# Design review: a minibinder against an Aphanizomenonaceae calcium-binding protein

The target was a calcium-binding protein from Aphanizomenonaceae, or possibly one domain of it.

Target sequence: MADSQGLGTITNDDTTTNAPLTLTGDANNNILVGGSANDTLIGLGGKDTLTGGLGADKFRFNSSFDGMDTITDFSRTQGDKIELFGTGFNSLVWTDGVSNTLASTVFSMGASANSWTNSIIYNNSSGIVYFDPDALGSGSQIALAQLSPGLNLTNQDFIVSW

Starting binder: DKEYAAFLDEMIEIFDEIAKKYGEGDKELIKYMRKVMSLLYNARAFKKRPEIQKKYLKELKELYESVKGYPDVKEAIKYAIEFLEEELKQ

Backbone model:
Amino acid sequence: MADSQGLGTITNDDTTTNAPLTLTGDANNNILVGGSANDTLIGLGGKDTLTGGLGADKFRFNSSFDGMDTITDFSRTQGDKIELFGTGFNSLVWTDGVSNTLASTVFSMGASANSWTNSIIYNNSSGIVYFDPDALGSGSQIALAQLSPGLNLTNQDFIVSW
Amino acid sequence: DKEYAAFLDEMIEIFDEIAKKYGEGDKELIKYMRKVMSLLYNARAFKKRPEIQKKYLKELKELYESVKGYPDVKEAIKYAIEFLEEELKQ
Repeated sequence: MADSQGLGTITNDDTTTNAPLTLTGDANNNILVGGSANDTLIGLGGKDTLTGGLGADKFRFNSSFDGMDTITDFSRTQGDKIELFGTGFNSLVWTDGVSNTLASTVFSMGASANSWTNSIIYNNSSGIVYFDPDALGSGSQIALAQLSPGLNLTNQDFIVSW
Repeated sequence: DKEYAAFLDEMIEIFDEIAKKYGEGDKELIKYMRKVMSLLYNARAFKKRPEIQKKYLKELKELYESVKGYPDVKEAIKYAIEFLEEELKQ
């Protein structure tokens, strides 16, 4: 299969620059590669492959239907964040009330939600981040992103924008 | 801001009890409760920006009118509206 059927490739040939980049894909499966600065990668629809590179990068999801993407190099120590555009998640994600950081009540680490407040779930064993619109266990969760397993994410690795 | 934090905790407790009453598998209930908490937490984040808080208050009032079949949730929203209106008077 040599056709580019779901690989609408949008590559940034500027992967070594120190200038911040905003890379925006489309509805196809895209490959976005950031540089060494603080980049923002917006895959939009499709199953995308996102590589932030060095720097404190933002991996932005405009809606719960923007996934599932693969984030190849998410790094907590570099300050990478998963950014959730709140209106695209039916306002079912919220901040900690002090900053743009996702509220701790919204986040759970595990296979599924543990409380009706848990809309964002990271499975540390599989590396998958989910959005759970109704807290009905794993059957209703929507996979947003595949990250590395074992990152031990917390709510502080997520930000909410509007 | 201690009052707002205590209010948020109280709202969580109210909704925990409502969830027990209706069953934790009720998708519409959970959707409404999450939307209310989202509006209240976000309104807190903009406490120094009353024009933004008023927008969240308006959304909460619209949600109040749209909730059907959950009188307990509607009452909780009314309580939250009154609290946020008092906050904006300050």

All structures and binding effects described here were predicted by computation, and none was measured.

## Round 1: R34Y+Y56F

R34Y+Y56F ranked far below the starting design, which remained the template. In the template, Arg34 on binder helix 2 hydrogen-bonded to the target's Ser119 and the backbone of Trp116, Asn118, Asp132 and Pro133, while lying against Leu92, Trp94 and Asp134. The mutant could not be placed reliably on the target. Tyrosine probably could not replace arginine's spread of hydrogen-bond donors. Binder Tyr56, on helix 3, had no consistent contact, but its mutation was not tested separately.

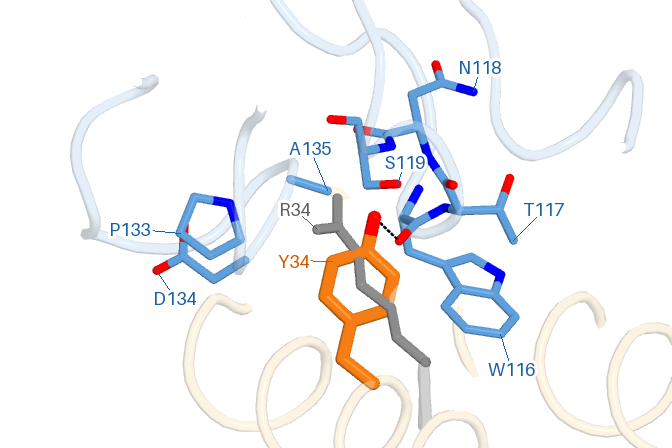
R34Y, with the old side chain in gray, the new one in orange, and target residues including Trp116, Ser119 and Asp134 in blue. Throughout, dashed lines are the polar contacts of just the one model drawn; the text counts only contacts that most of the models share.

## Round 2: K27Y+I30H

K27Y+I30H, both on helix 2, was predicted to destabilize the complex. Binder Tyr27 still touched target Asp134 but lacked the salt bridge that lysine had made. Binder His30 stayed against target Trp116 and exchanged Asp134 for Leu136, while binder Arg34 lost its bond to the target's Asn118 backbone. Either the missing charge pair or a more polar group beside tryptophan could have been responsible.

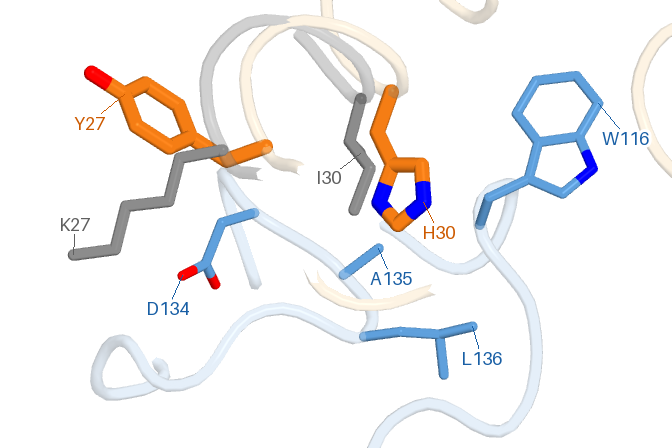
K27Y+I30H beside target Trp116, Asp134 and Leu136.

## Round 3: A19E+R44Y

A19E+R44Y ranked higher and became the template. On binder helix 1, Glu19 reached target Trp116, which the shorter alanine had not. On helix 2, Tyr44 gave up arginine's contact with target Gly97.

The binder also shifted. Its Ile30 met target Leu136, its Arg34 met target Ala135, and its Ser38 bonded to the target's Asn90 backbone. In exchange, binder Ile12 left target Trp116, and binder Lys27 lost its salt bridge. The gain may have come from this repositioning, and could not be assigned to either mutation.

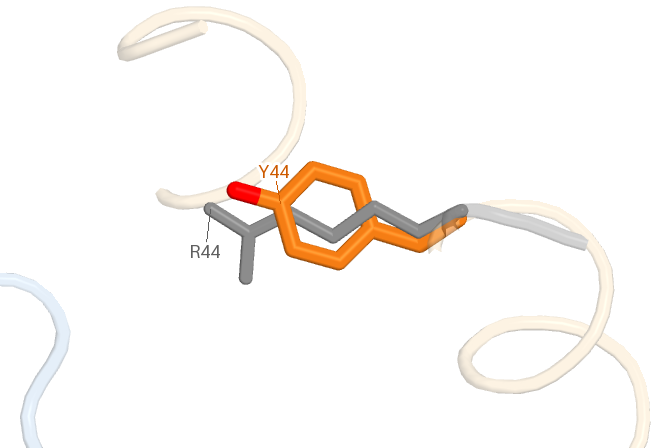
R44Y, with the old binder laid onto the new pose and no target residue near enough to draw.

## Round 4: R34S

R34S scored far below the template, with no dependable binding pose. This single mutation showed how much the prediction relied on binder Arg34. Serine was presumably too short to reach target Ser119 and the backbone of Trp116, Asp132 and Pro133, and it offered no positive charge beside Asp134.

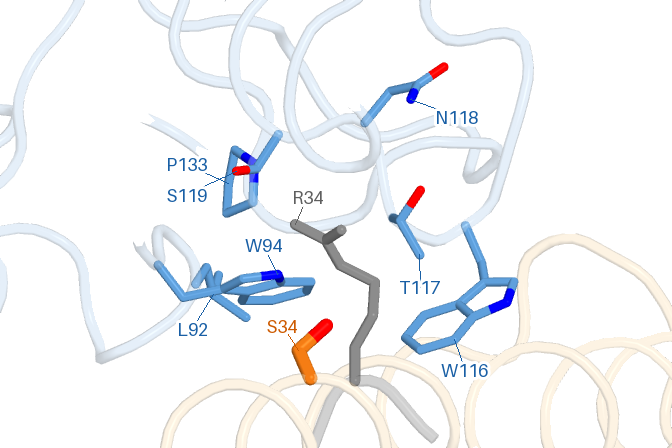
R34S among target Leu92, Trp116, Ser119 and Pro133.

## Round 5: I12A+Y41D

The calculation strongly disfavored I12A+Y41D and found no convincing placement for it. Binder Ile12, on helix 1, had rested on target Trp94, and binder Tyr41, on helix 2, on target Ser91, Trp94 and Trp162. Shrinking one side chain and charging the other probably removed nonpolar cover from the tryptophans, where burying a carboxylate would be costly.

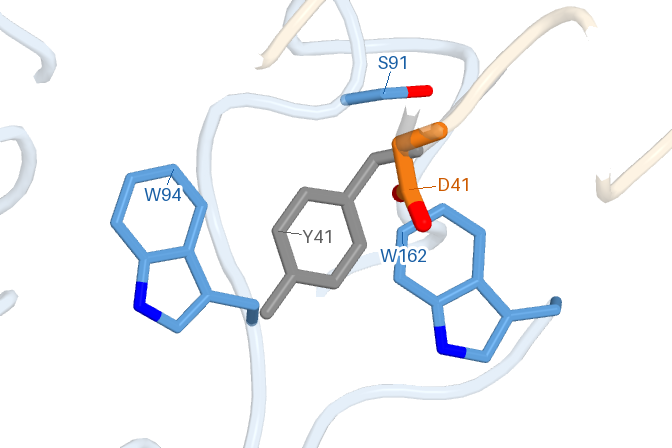
Y41D laid onto the earlier design's pose, beside target Ser91, Trp94 and Trp162.

## Round 6: M37Q+N42H

The helix 2 pair M37Q+N42H ranked lower than the template. Binder Gln37 kept methionine's contacts with target Trp94 and Trp116, but a polar amide may have suited those rings less well. Binder His42 bonded to target Trp162, whereas asparagine had bonded to Ser91. Binder Ser38 also lost its hydrogen bond to target Asn90, so several causes were possible.

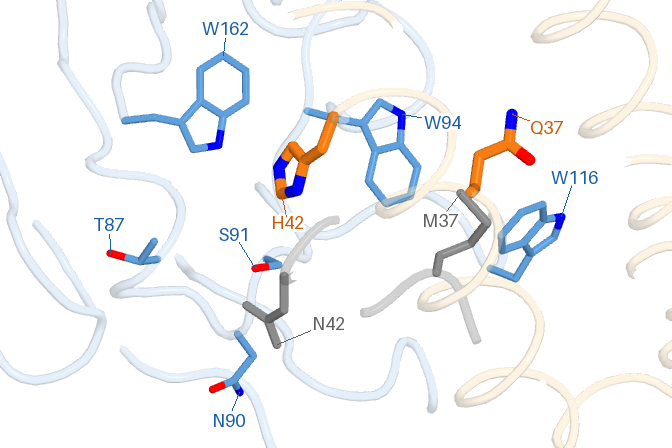
M37Q+N42H with target Ser91, Trp94, Trp116 and Trp162.

## Round 7: I12F+R34G

I12F+R34G was predicted to destabilize the complex severely, and its pose was uncertain. Glycine removed the side chain behind binder Arg34's hydrogen bonds, which, given round 4, was probably enough to explain the drop. Whether phenylalanine could replace binder Ile12 against target Trp94 remained unknown.

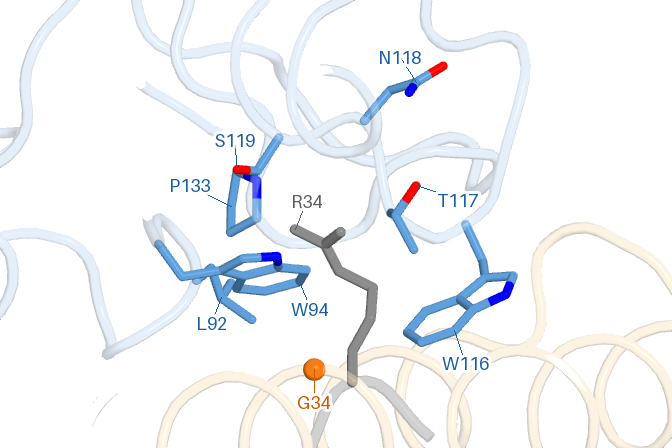
R34G near target Trp94, Trp116, Ser119 and Pro133.

## Round 8: I30A+F46L

I30A+F46L scored below the template. On binder helix 2, Ala30 kept target Leu136 but no longer reached Trp116. Farther along that helix, Leu46 lost the glancing contact that phenylalanine had made with target Thr87. Both mutations reduced nonpolar surface, a likely cause of the decline.

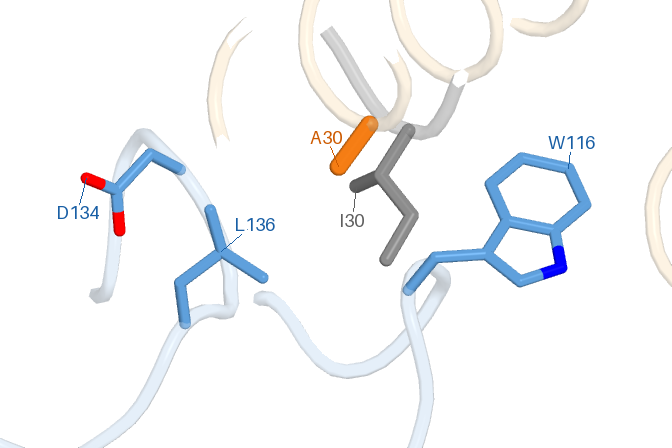
I30A beside target Trp116, Asp134 and Leu136.

## Round 9: E19M+S38T

E19M+S38T was disfavored by the calculation. Binder Met19 lay against target Trp116, as glutamate had. On helix 2, binder Ser38 had touched target Leu92 and bonded to the Asn90 backbone, whereas threonine bonded to Trp94 and the Ser91 backbone. Binder Asn42 lost its own bond to that serine, although binder Lys47 gained one to target Gly97. The new hydrogen bonds apparently did not compensate for the arrangement they replaced.

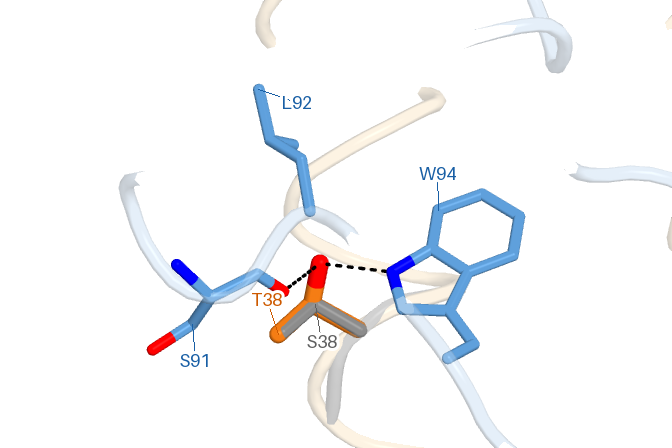
S38T with target Ser91, Leu92 and Trp94, the old binder laid onto the new pose.

## Round 10: Y41L+A45F

Y41L+A45F ranked about level with the template and was not carried forward. Binder Leu41 kept target Ser91 and Trp94 but lost Trp162. One helical turn away, binder Phe45 retained alanine's contact with target Trp162 and added Thr87. Either both nonpolar replacements were tolerated or their effects cancelled.

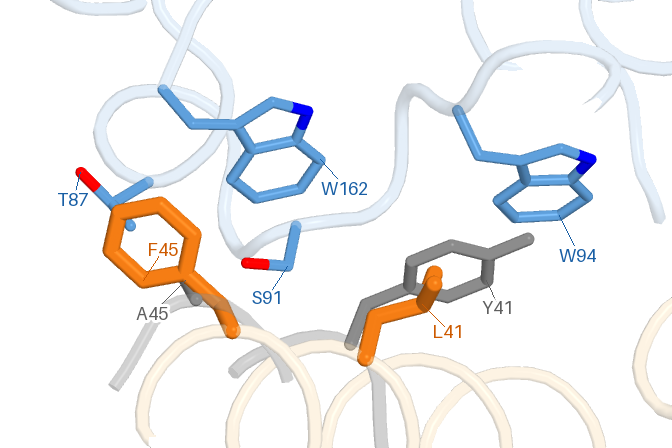
Y41L+A45F among target Thr87, Ser91, Trp94 and Trp162.

## Round 11: K31H

K31H ranked lower than the template. Binder Lys31, on helix 2, had leaned on target Leu136, while histidine made no lasting contact. Lysine's long, flexible carbon chain probably supplied packing that the shorter ring could not.

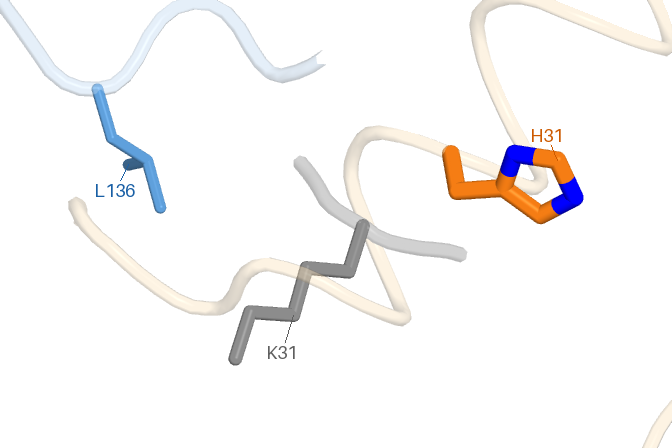
K31H beside target Leu136.

## Round 12: I30T+A45T

I30T+A45T was predicted to destabilize the complex. Binder Ile30 had sat against target Trp116 and Leu136, but threonine only grazed Trp116 and Asp134. Binder Thr45 preserved the contact with target Trp162. Together with rounds 2 and 8, this suggested that position 30 needed nonpolar bulk, although it was never mutated alone.

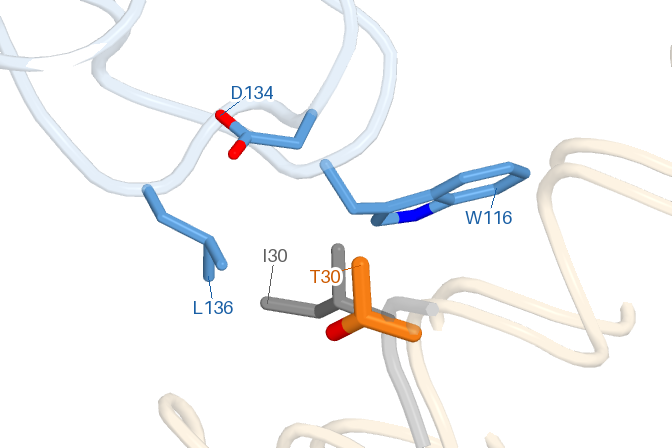
I30T near target Trp116, Asp134 and Leu136.

## Round 13: S38Y+A45S

S38Y+A45S scored below the template. Binder Tyr38 lay against target Ser91 and Trp94 without serine's bond to the Asn90 backbone. Binder Ser45 left target Trp162 and bonded to Thr95. Binder Arg34 also rearranged, losing its bond to target Ser119 and gaining one to the Asn118 backbone. The bulky tyrosine, one turn from that arginine, may have disturbed its fit.

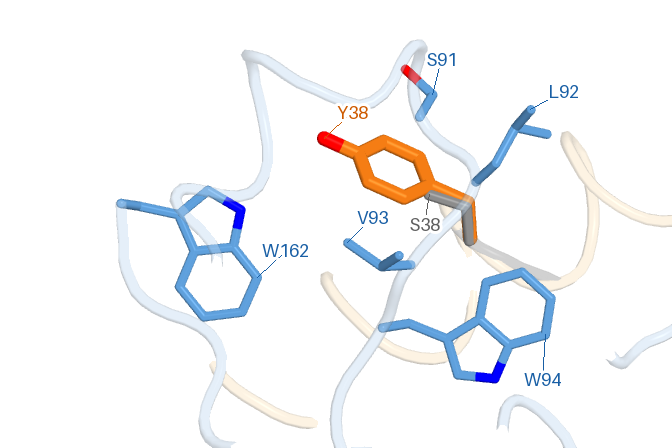
S38Y with target Ser91, Leu92 and Trp94, the old binder laid onto the new pose.

## Round 14: E24V+N42V

E24V+N42V was favored by the calculation and became the template. Binder Val42 replaced asparagine's hydrogen bond to target Ser91 with packing against Ser91 and Trp162. Binder position 24, in a loop, had no consistent contact before or after. The gain came even though binder Ile30 left target Leu136 and binder Ser38 lost its bond to target Asn90. Nonpolar packing at position 42 was a plausible explanation, but an indirect effect of E24V could not be excluded.

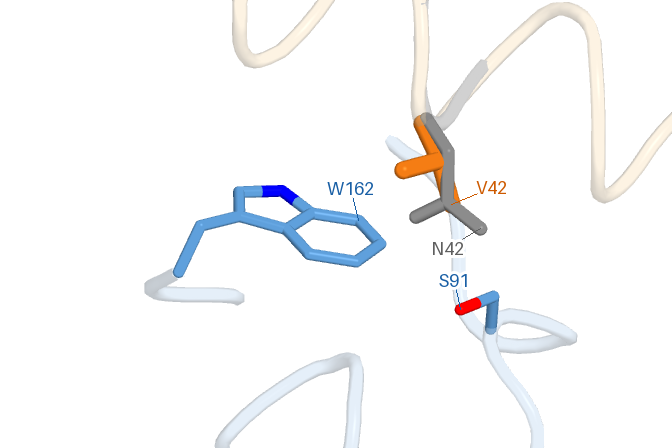
N42V with target Ser91 and Trp162, the old binder laid onto the new pose.

## Round 15: F15L+R34V

F15L+R34V ranked far lower and gave no trustworthy pose. Valine's side chain could form none of binder Arg34's hydrogen bonds, which probably accounted for much of the loss. Binder Phe15, on helix 1, had rested against target Trp116, and any cost of changing it to leucine could not be separated out.

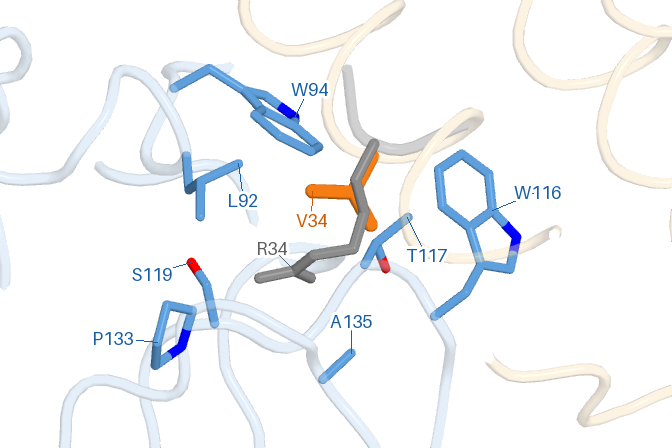
R34V among target Leu92, Trp116, Ser119 and Pro133.

## Round 16: Y41V

Y41V was predicted to stabilize the complex and became the template. In the preceding template, binder Tyr41 had touched only target Trp94, whereas valine met Ser91, Trp94 and Trp162. Binder Ile30 regained target Leu136, binder Ser38 regained its bond to target Asn90, and binder Phe46 settled against target Thr87. A bond from binder Tyr44 to the target's Gly97 backbone was lost. The compact nonpolar side chain probably let helix 2 sit more closely along the target.

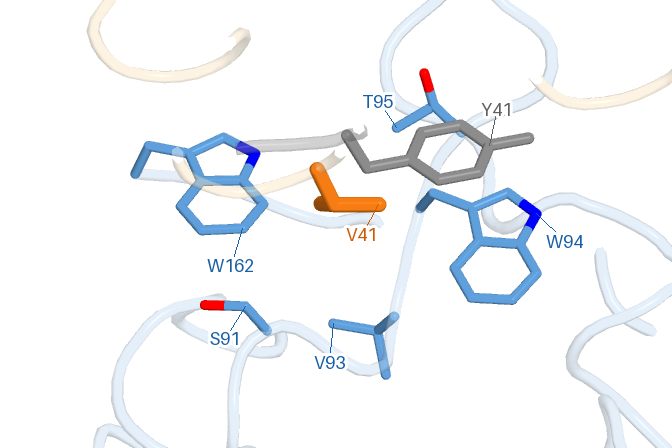
Y41V beside target Ser91, Trp94 and Trp162.

## Round 17: R34G

R34G alone scored far below the template and could not be positioned with confidence. The improved packing elsewhere evidently did not make up for losing the arginine's bonds to target Ser119 and the surrounding backbone.

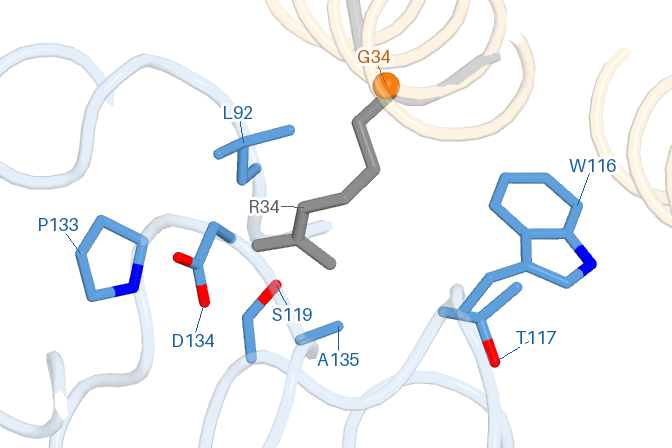
R34G laid onto the earlier design's pose, near target Trp116, Ser119, Pro133 and Asp134.

## The resulting design

The best design was the round 16 template, carrying A19E+E24V+Y41V+N42V+R44Y. It ranked far above the start, and its interface was predicted with confidence.

Final binder: DKEYAAFLDEMIEIFDEIEKKYGVGDKELIKYMRKVMSLLVVAYAFKKRPEIQKKYLKELKELYESVKGYPDVKEAIKYAIEFLEEELKQ

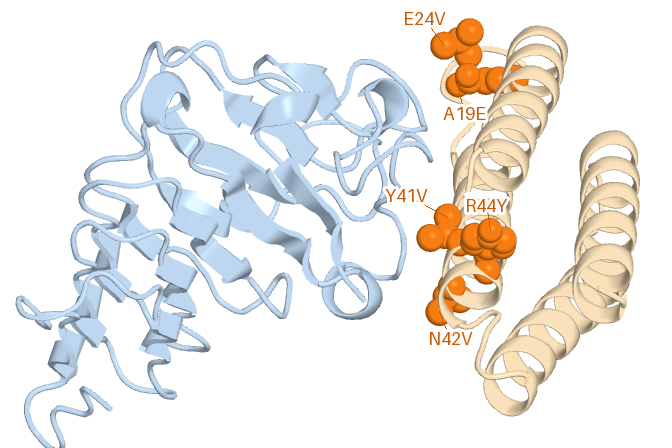
The final complex, with the target in pale blue, the binder in pale orange and the side chains that differ from the start as orange spheres.

## What this target wants from a binder

Above all, the predictions favored arginine at binder position 34, bonded to target Ser119 and the loop backbone of Trp116, Asp132 and Pro133. Every variant that replaced it ranked far lower.

Around it, they favored nonpolar cover for the target's tryptophans. Binder Ile12, Phe15, Ile30, Met33 and Met37 surrounded target Trp116, with binder Asp16 adding a hydrogen bond. Binder Ile12, Met37 and Val41 covered target Trp94, while binder Val41 and Ala45 met target Trp162. Valine at 41 was the only gain traced to a single mutation. The best design also had a small hydrogen-bonding serine at 38, valine at 42 and a long lysine at 31. Its Glu19, Val24 and Tyr44 had no steady contacts in the final model, so their roles remained unclear.

The predictions disfavored histidine at binder position 31 and, in paired mutations only, smaller or more polar residues at 30, glutamine at 37, larger residues at 38 and aspartate at 41.